# Designing a minibinder against a Dabb family protein

The surface covered by the binder combined helices, neighboring strands and a connecting loop, with charged and nonpolar side chains lying close together. It belonged to a Dabb family protein from Cytophagales.

The target sequence was: MKKNLTLWVVLILTAGFANAQSTTPTRLLRHIVLLTFKEGAPASGIKEVDDSFRNLSVKLKQVKAYETGTVLAEGQSKTITHVYTLGFTSEQDLAGYGASPEHQQHIKIGVSIIERGQAIDYWTTTDPAPSKH

The 63-residue minibinder began as: MIEEVLEEYKDEDYDYYPKESFYNDDGEEYYLVKVYDKSNKSSDGFGIAKKEGDDYKFFFIRQ

In silico complex, binder last:
């Protein structure tokens, strides 16, 4: 009788679902940089800073995630702020990024057009949201 | 001279050491400054000191 084979198929499906749910997404150490450029900073200079950050995210294997954007304008502000969000999997990798020769050259770019900056580091407390296209 | 200015910024949380000088496209002089976070080595990094006359203006922007 082949009824025992049907019971096996059900157990395999149950095990498959459990296995698919057993993976734990990786927590990230976020390094968020806000750079505010001086009023009247040339767009080409701002682009150079943006390109330099993207180059770091590509060249340094420690950087596991990268996105960037422009902070939405608020009130009558005449300055531009960009956000650079990096992801690492350890404090050692974040320290390696900060100590790298590539990073040392990067921070020299835009020195004449940057008015102020801030960096925020934190471990994610929840898993990252699923990617969207 | 840069060392004396950096001693004024030194506090219980940070140490500062000049690494090298460099110039922007307009010929303005800057120093790359190594910054040590005494409480958290992963927050170590570099800052910038801009030469302004006989003085320096320091700003630490972790990038």
């Amino acid at each position: 009788m082949k009824k025992n084979l049907t019971l096996w198929v059900v157990l395999i499906l149950t095990a498959g679902f459990a296995n698919a749910q057993s993976t734990t997404p990786t927590r990230l150490l976020r390094h968020i940089v806000l750079l505010t450029f001086k009023e009247g900073a040339p767009a080409s200079g701002i682009k150079e800073v943006d390109d330099s950050f993207r180059n770091l995210s590509v060249k340094l294997k420690q950087v596991k995630a990268y996105e960037t954007g422009t902070v939405l304008a608020e009130g009558q502000s005449k300055t531009i702020t960009h956000v650079y969000t990096l992801g690492f999997t350890s404090e050692q990798d974040l320290a390696g990024y900060g100590a790298s020769p590539e990073h040392q050259q990067h921070i020299k770019i835009g020195v004449s057009i940057i008015e102020r900056g801030q960096a925020i580091d934190y471990w994610t407390t929840t898993d990252p949201a699923p990617s969207k296209h | 001279m840069i060392e004396e200015v950096l001693e004024e910024y030194k506090d219980e949380d940070y140490d500062y050491y000049p690494k090298e000088s460099f110039y922007n496209d307009d010929g303005e002089e800057y120093y790359l400054v190594k910054v040590y976070d005494k409480s958290n080595k992963s927050s170590d990094g570099f800052g910038i000191a801009k030469k302004e006359g006989d003085d320096y203006k320091f700003f630490f922007i972790r990038q």

Every structure and binding effect here came from computation, not experiment. Each design added substitutions to the current lead, the best binder so far, and was compared with it.

## 1. F22->M and I48->V

This pair scored below the starting binder. F22, on the binder's first strand, had rested against target K108 and V111; methionine reached only K108, while V48 still met V111. Thinner nonpolar coverage may have mattered, but the binder also shifted position.

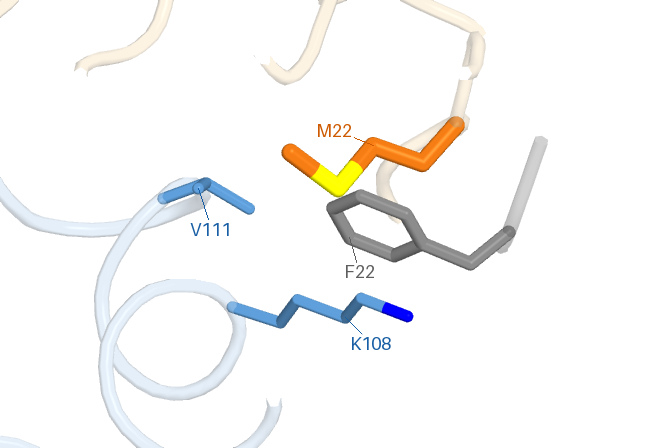
F22->M is shown near K108 and V111, with the old side chain gray, the new one orange and target residues blue. Throughout, dashed lines are the polar contacts of just the one model drawn; the text follows the consensus of the predictions, so the two can differ.

## 2. E20->K

The calculation disfavored E20->K. On the first strand, E20 had formed a salt bridge with target K108, whereas lysine found no lasting partner. Replacing an attraction with a like charge was the probable cost.

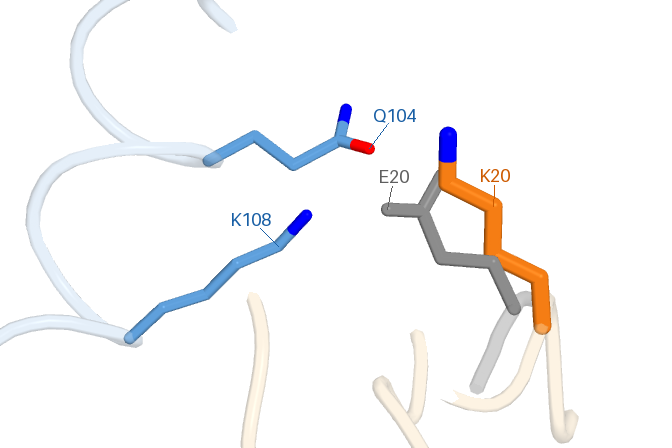
E20->K is shown with target Q104 and K108.

## 3. L32->Q and Q63->L

Together these were predicted to be very damaging. L32, on the second strand, had leaned on target Q104 and I107. The terminal Q63 had hydrogen-bonded to target H106 and, through its backbone, to H31 and Y97. The new complex could not be modelled reliably, leaving the cause unresolved.

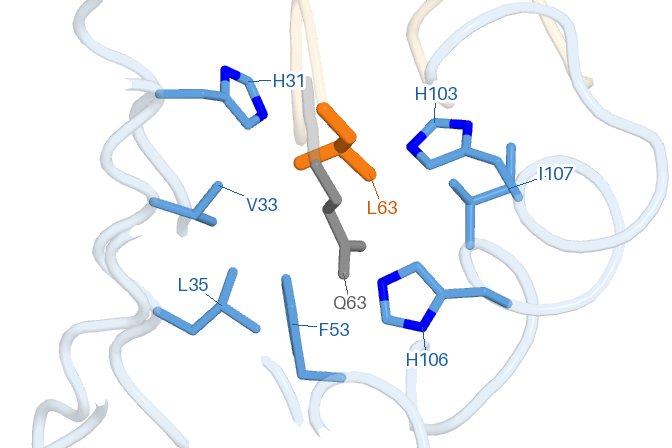
Q63->L is shown among target H31, L35, F53, H106 and I107.

## 4. S43->R

S43->R was predicted to be helpful and became the current lead. The loop serine had only grazed target D121; the longer, positive arginine formed a salt bridge with it, probably explaining the gain. Binder S42 also acquired a hydrogen bond to target E91.

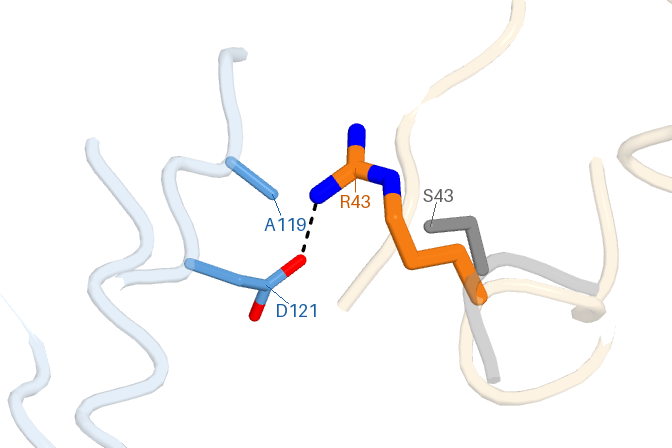
S43->R is shown beside target A119 and D121.

## 5. S42->A and F46->Y

This design scored above the current lead, and both substitutions were kept. On the third strand, tyrosine preserved phenylalanine's contacts with target Q104 and I107 and added a hydrogen bond to Q104. Alanine gave up the hydrogen bond to target E91 but stayed against it. The tyrosine hydroxyl was a plausible, unisolated source of the gain.

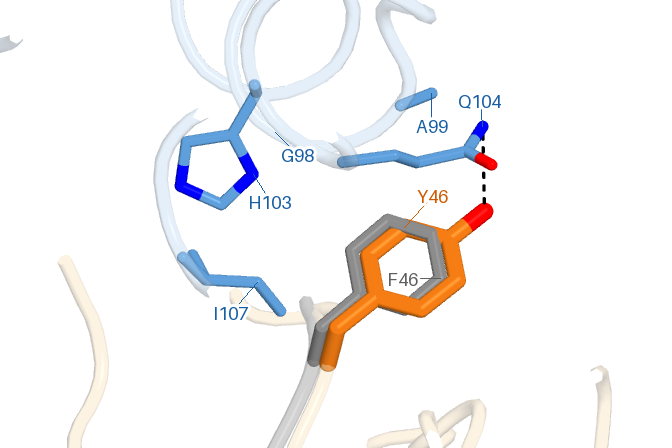
F46->Y is shown with target A99, Q104 and I107.

## 6. F22->E and Q63->E

These substitutions were expected to hurt considerably. E22 traded nonpolar contacts for a salt bridge to target K108, while binder E20 lost its own. E63 kept its hydrogen bonds but brought a charge beside target L35, F53 and I107. Either the missing ring or that poorly accommodated charge could have been responsible.

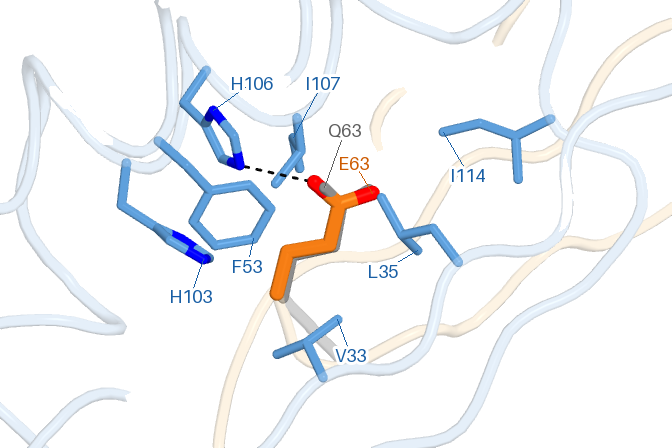
Q63->E is shown among target L35, F53, H106 and I107.

## 7. Y46->F and Q63->L

The calculation strongly disfavored this combination. F46 could not hydrogen-bond to target Q104. L63 retained the backbone bonds and lay against target V33, L35 and I107, but lost H106 and F53. Each substitution removed a side-chain hydrogen bond, suggesting that nonpolar contact alone was insufficient.

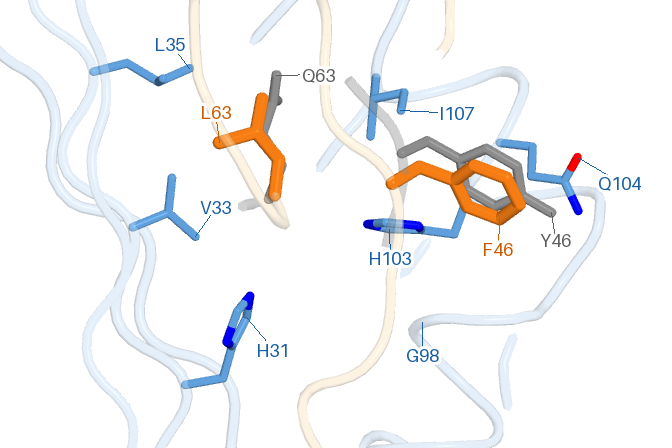
Q63->L and Y46->F are shown with target V33, L35, Q104 and I107.

## 8. A42->K and Y46->W

This design scored far below the current lead. K42 touched target E91 and A95 without forming a salt bridge. W46 hydrogen-bonded to the backbone of target G98 instead of to Q104, perhaps a poor exchange, though the lysine could also have contributed.

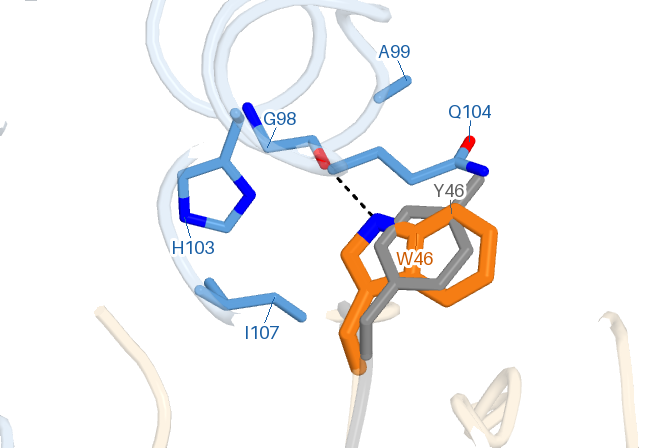
Y46->W is shown with target G98, Q104 and I107.

## 9. F22->Y and Y30->I

These were predicted to be very harmful. Both binder rings had covered target V111. Y22 now touched only K108, and I30, on the second strand, made no persistent contact. Uncovering that nonpolar valine was a likely penalty.

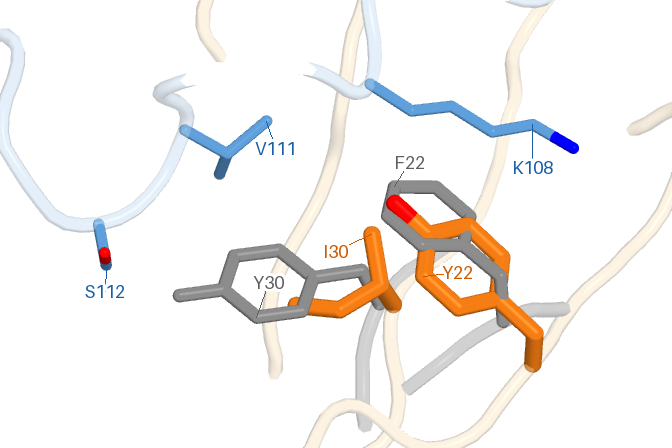
F22->Y and Y30->I are shown near target K108, V111 and S112.

## 10. K34->F

On its own, K34->F was expected to hurt badly. The second-strand lysine had no stable target partner, and phenylalanine added contact with target A99. The contacts did not explain the result.

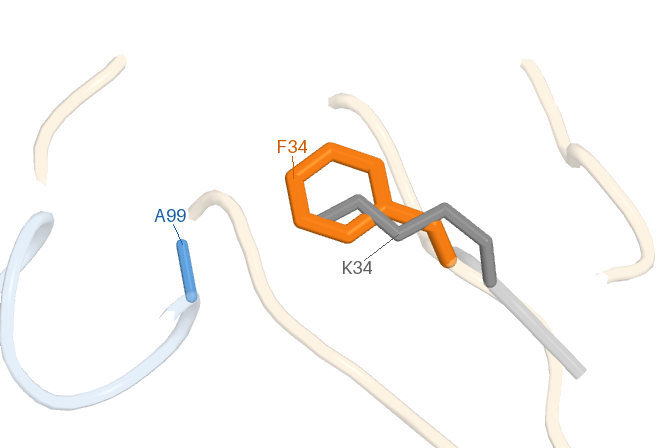
K34->F is shown beside target A99.

## 11. R43->S and Y46->W

The pair was heavily disfavored by the calculation. S43 surrendered the salt bridge to target D121, undoing the earlier helpful substitution. W46 still lay against target Q104 and I107 but made no hydrogen bond, possibly adding to the loss.

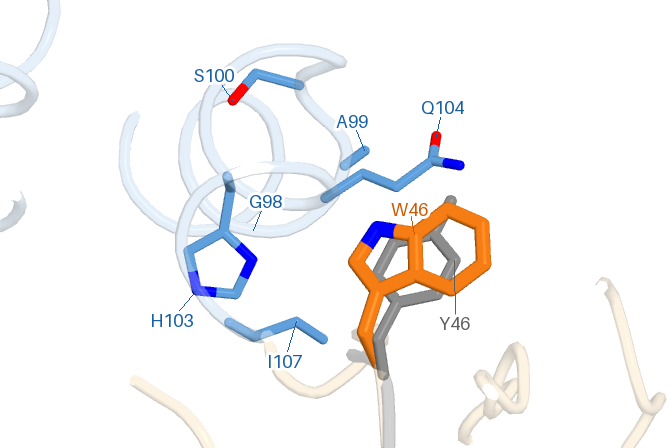
Y46->W is shown with target G98, A99, Q104 and I107.

## 12. D25->K and I48->A

These substitutions were predicted to be advantageous, and both entered the current lead. The loop aspartate had lacked a partner; K25 formed a salt bridge with target E48. Binder A48, on the third strand, only brushed the V111 that isoleucine had covered. Meanwhile, binder K19 and L32 gained contact with target Q104, and Y46 exchanged I107 for A99. The salt bridge, the resettling or both may have helped.

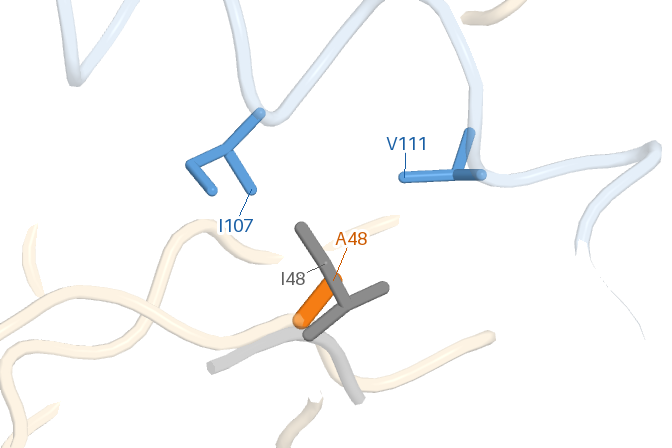
I48->A is shown near target I107 and V111.

## 13. K34->F and I61->L

This design scored well below the current lead. F34 again pressed against target A99. I61, near the binder's end, had fitted against target I114, R116 and G117, whereas leucine made only glancing contacts. K34->F had already been predicted harmful alone, so leucine's share was unclear.

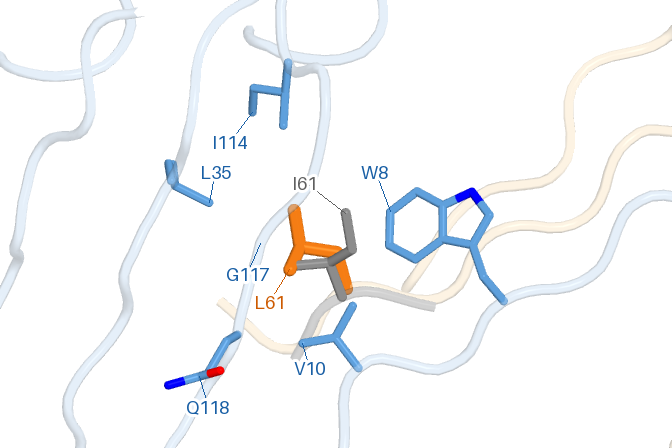
I61->L is shown near target L35, I114 and G117, with the old binder overlaid on the new pose.

## 14. L32->S and N40->R

The pair was predicted to be severely damaging. Small, polar serine lost leucine's contacts with target Q104 and I107, and the binder moved. Loop residue R40, like asparagine before it, merely skimmed target E91. Lost nonpolar support seemed the likelier cause.

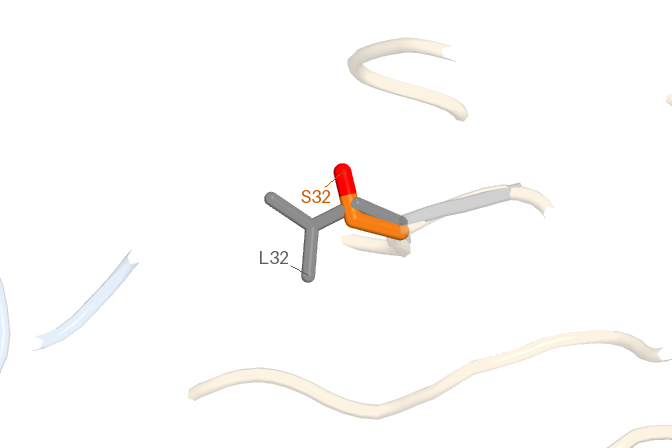
L32->S is shown with the old binder overlaid on the new pose and no target residue near enough to draw.

## 15. P18->N and I61->L

The calculation disfavored these substitutions. Neither residue at position 18, on the first strand, held the target, and L61 lost isoleucine's contacts with target I114, R116 and G117. Isoleucine's branching may have fitted better, although removing proline could have affected the binder's fold.

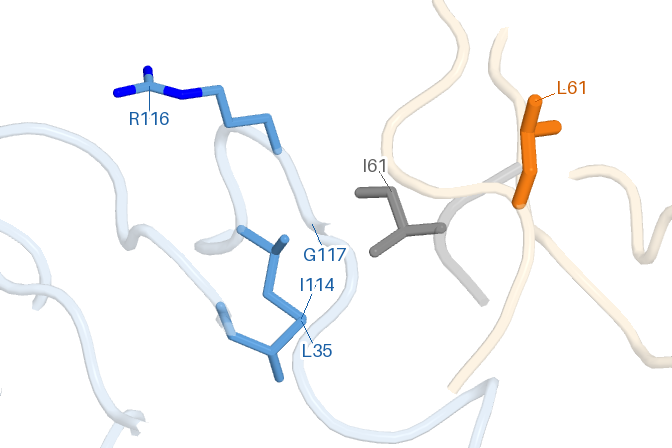
I61->L is shown with target I114, R116 and G117.

## 16. R43->G and Y46->M

Together these were expected to hurt greatly. Glycine abandoned the salt bridge to target D121. Methionine touched target Q104 and I107 but lost A99 and the Q104 hydrogen bond. Both polar losses plausibly contributed.

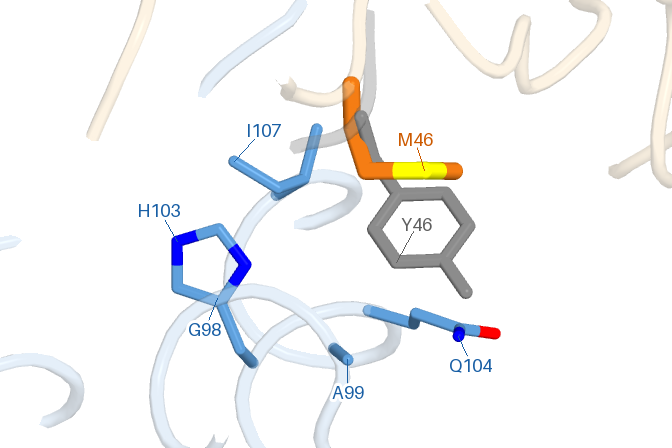
Y46->M is shown with target A99, Q104 and I107.

## 17. K41->H and R62->D

This design scored below the current lead. Loop position 41 only grazed target A95 with either side chain. D62 gained a hydrogen bond to the backbone of target A119 but lost arginine's salt bridge to D121. A negative charge probably suited that acidic neighborhood less well.

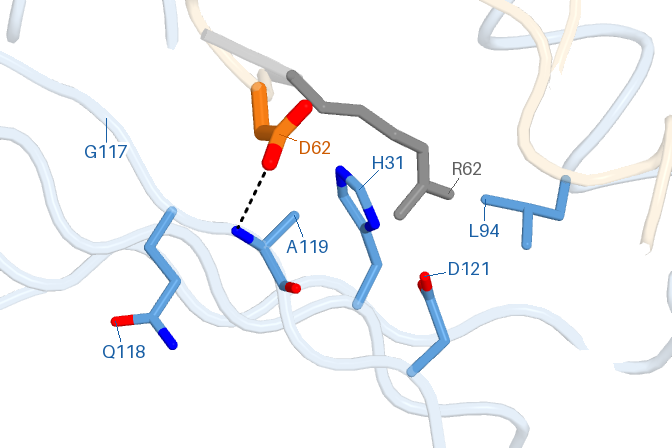
R62->D is shown with target Q118, A119 and D121.

## What this target wanted

Design 12 was the best overall, carrying D25->K, S42->A, S43->R, F46->Y and I48->A. It scored far above the starting binder, and its interface was predicted with confidence.

Its sequence was: MIEEVLEEYKDEDYDYYPKESFYNKDGEEYYLVKVYDKSNKARDGYGAAKKEGDDYKFFFIRQ

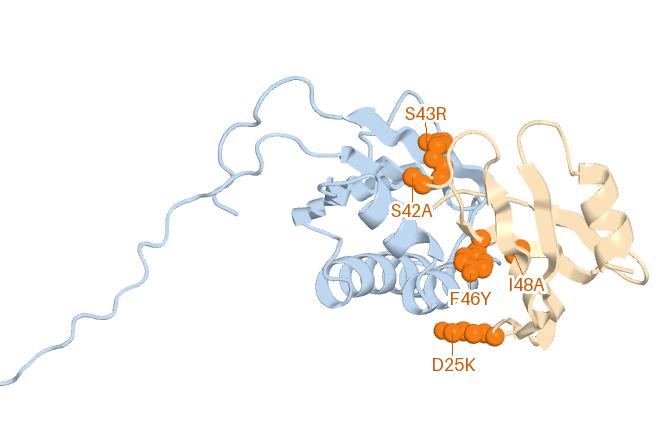
The final complex is shown with the target pale blue, the binder pale orange and the substituted side chains as orange spheres.

The predictions favored complementary charges: binder E20 facing target K108, R43 and R62 facing D121, and K25 facing E48. They also favored nonpolar coverage of the target helix, with binder F22 and Y30 over V111 and L32 against Q104 and I107. Binder position 46 did best with a tyrosine hydrogen-bonded to target Q104. At the binder's end, I61 fitted target I114, R116 and G117, while Q63 offered a neutral amide to H106.

The calculation disfavored designs that broke those salt bridges, removed those hydrogen bonds, uncovered V111 or put phenylalanine at position 34. Only E20->K, S43->R and K34->F were tested alone, so the other preferences remained inferences from paired substitutions.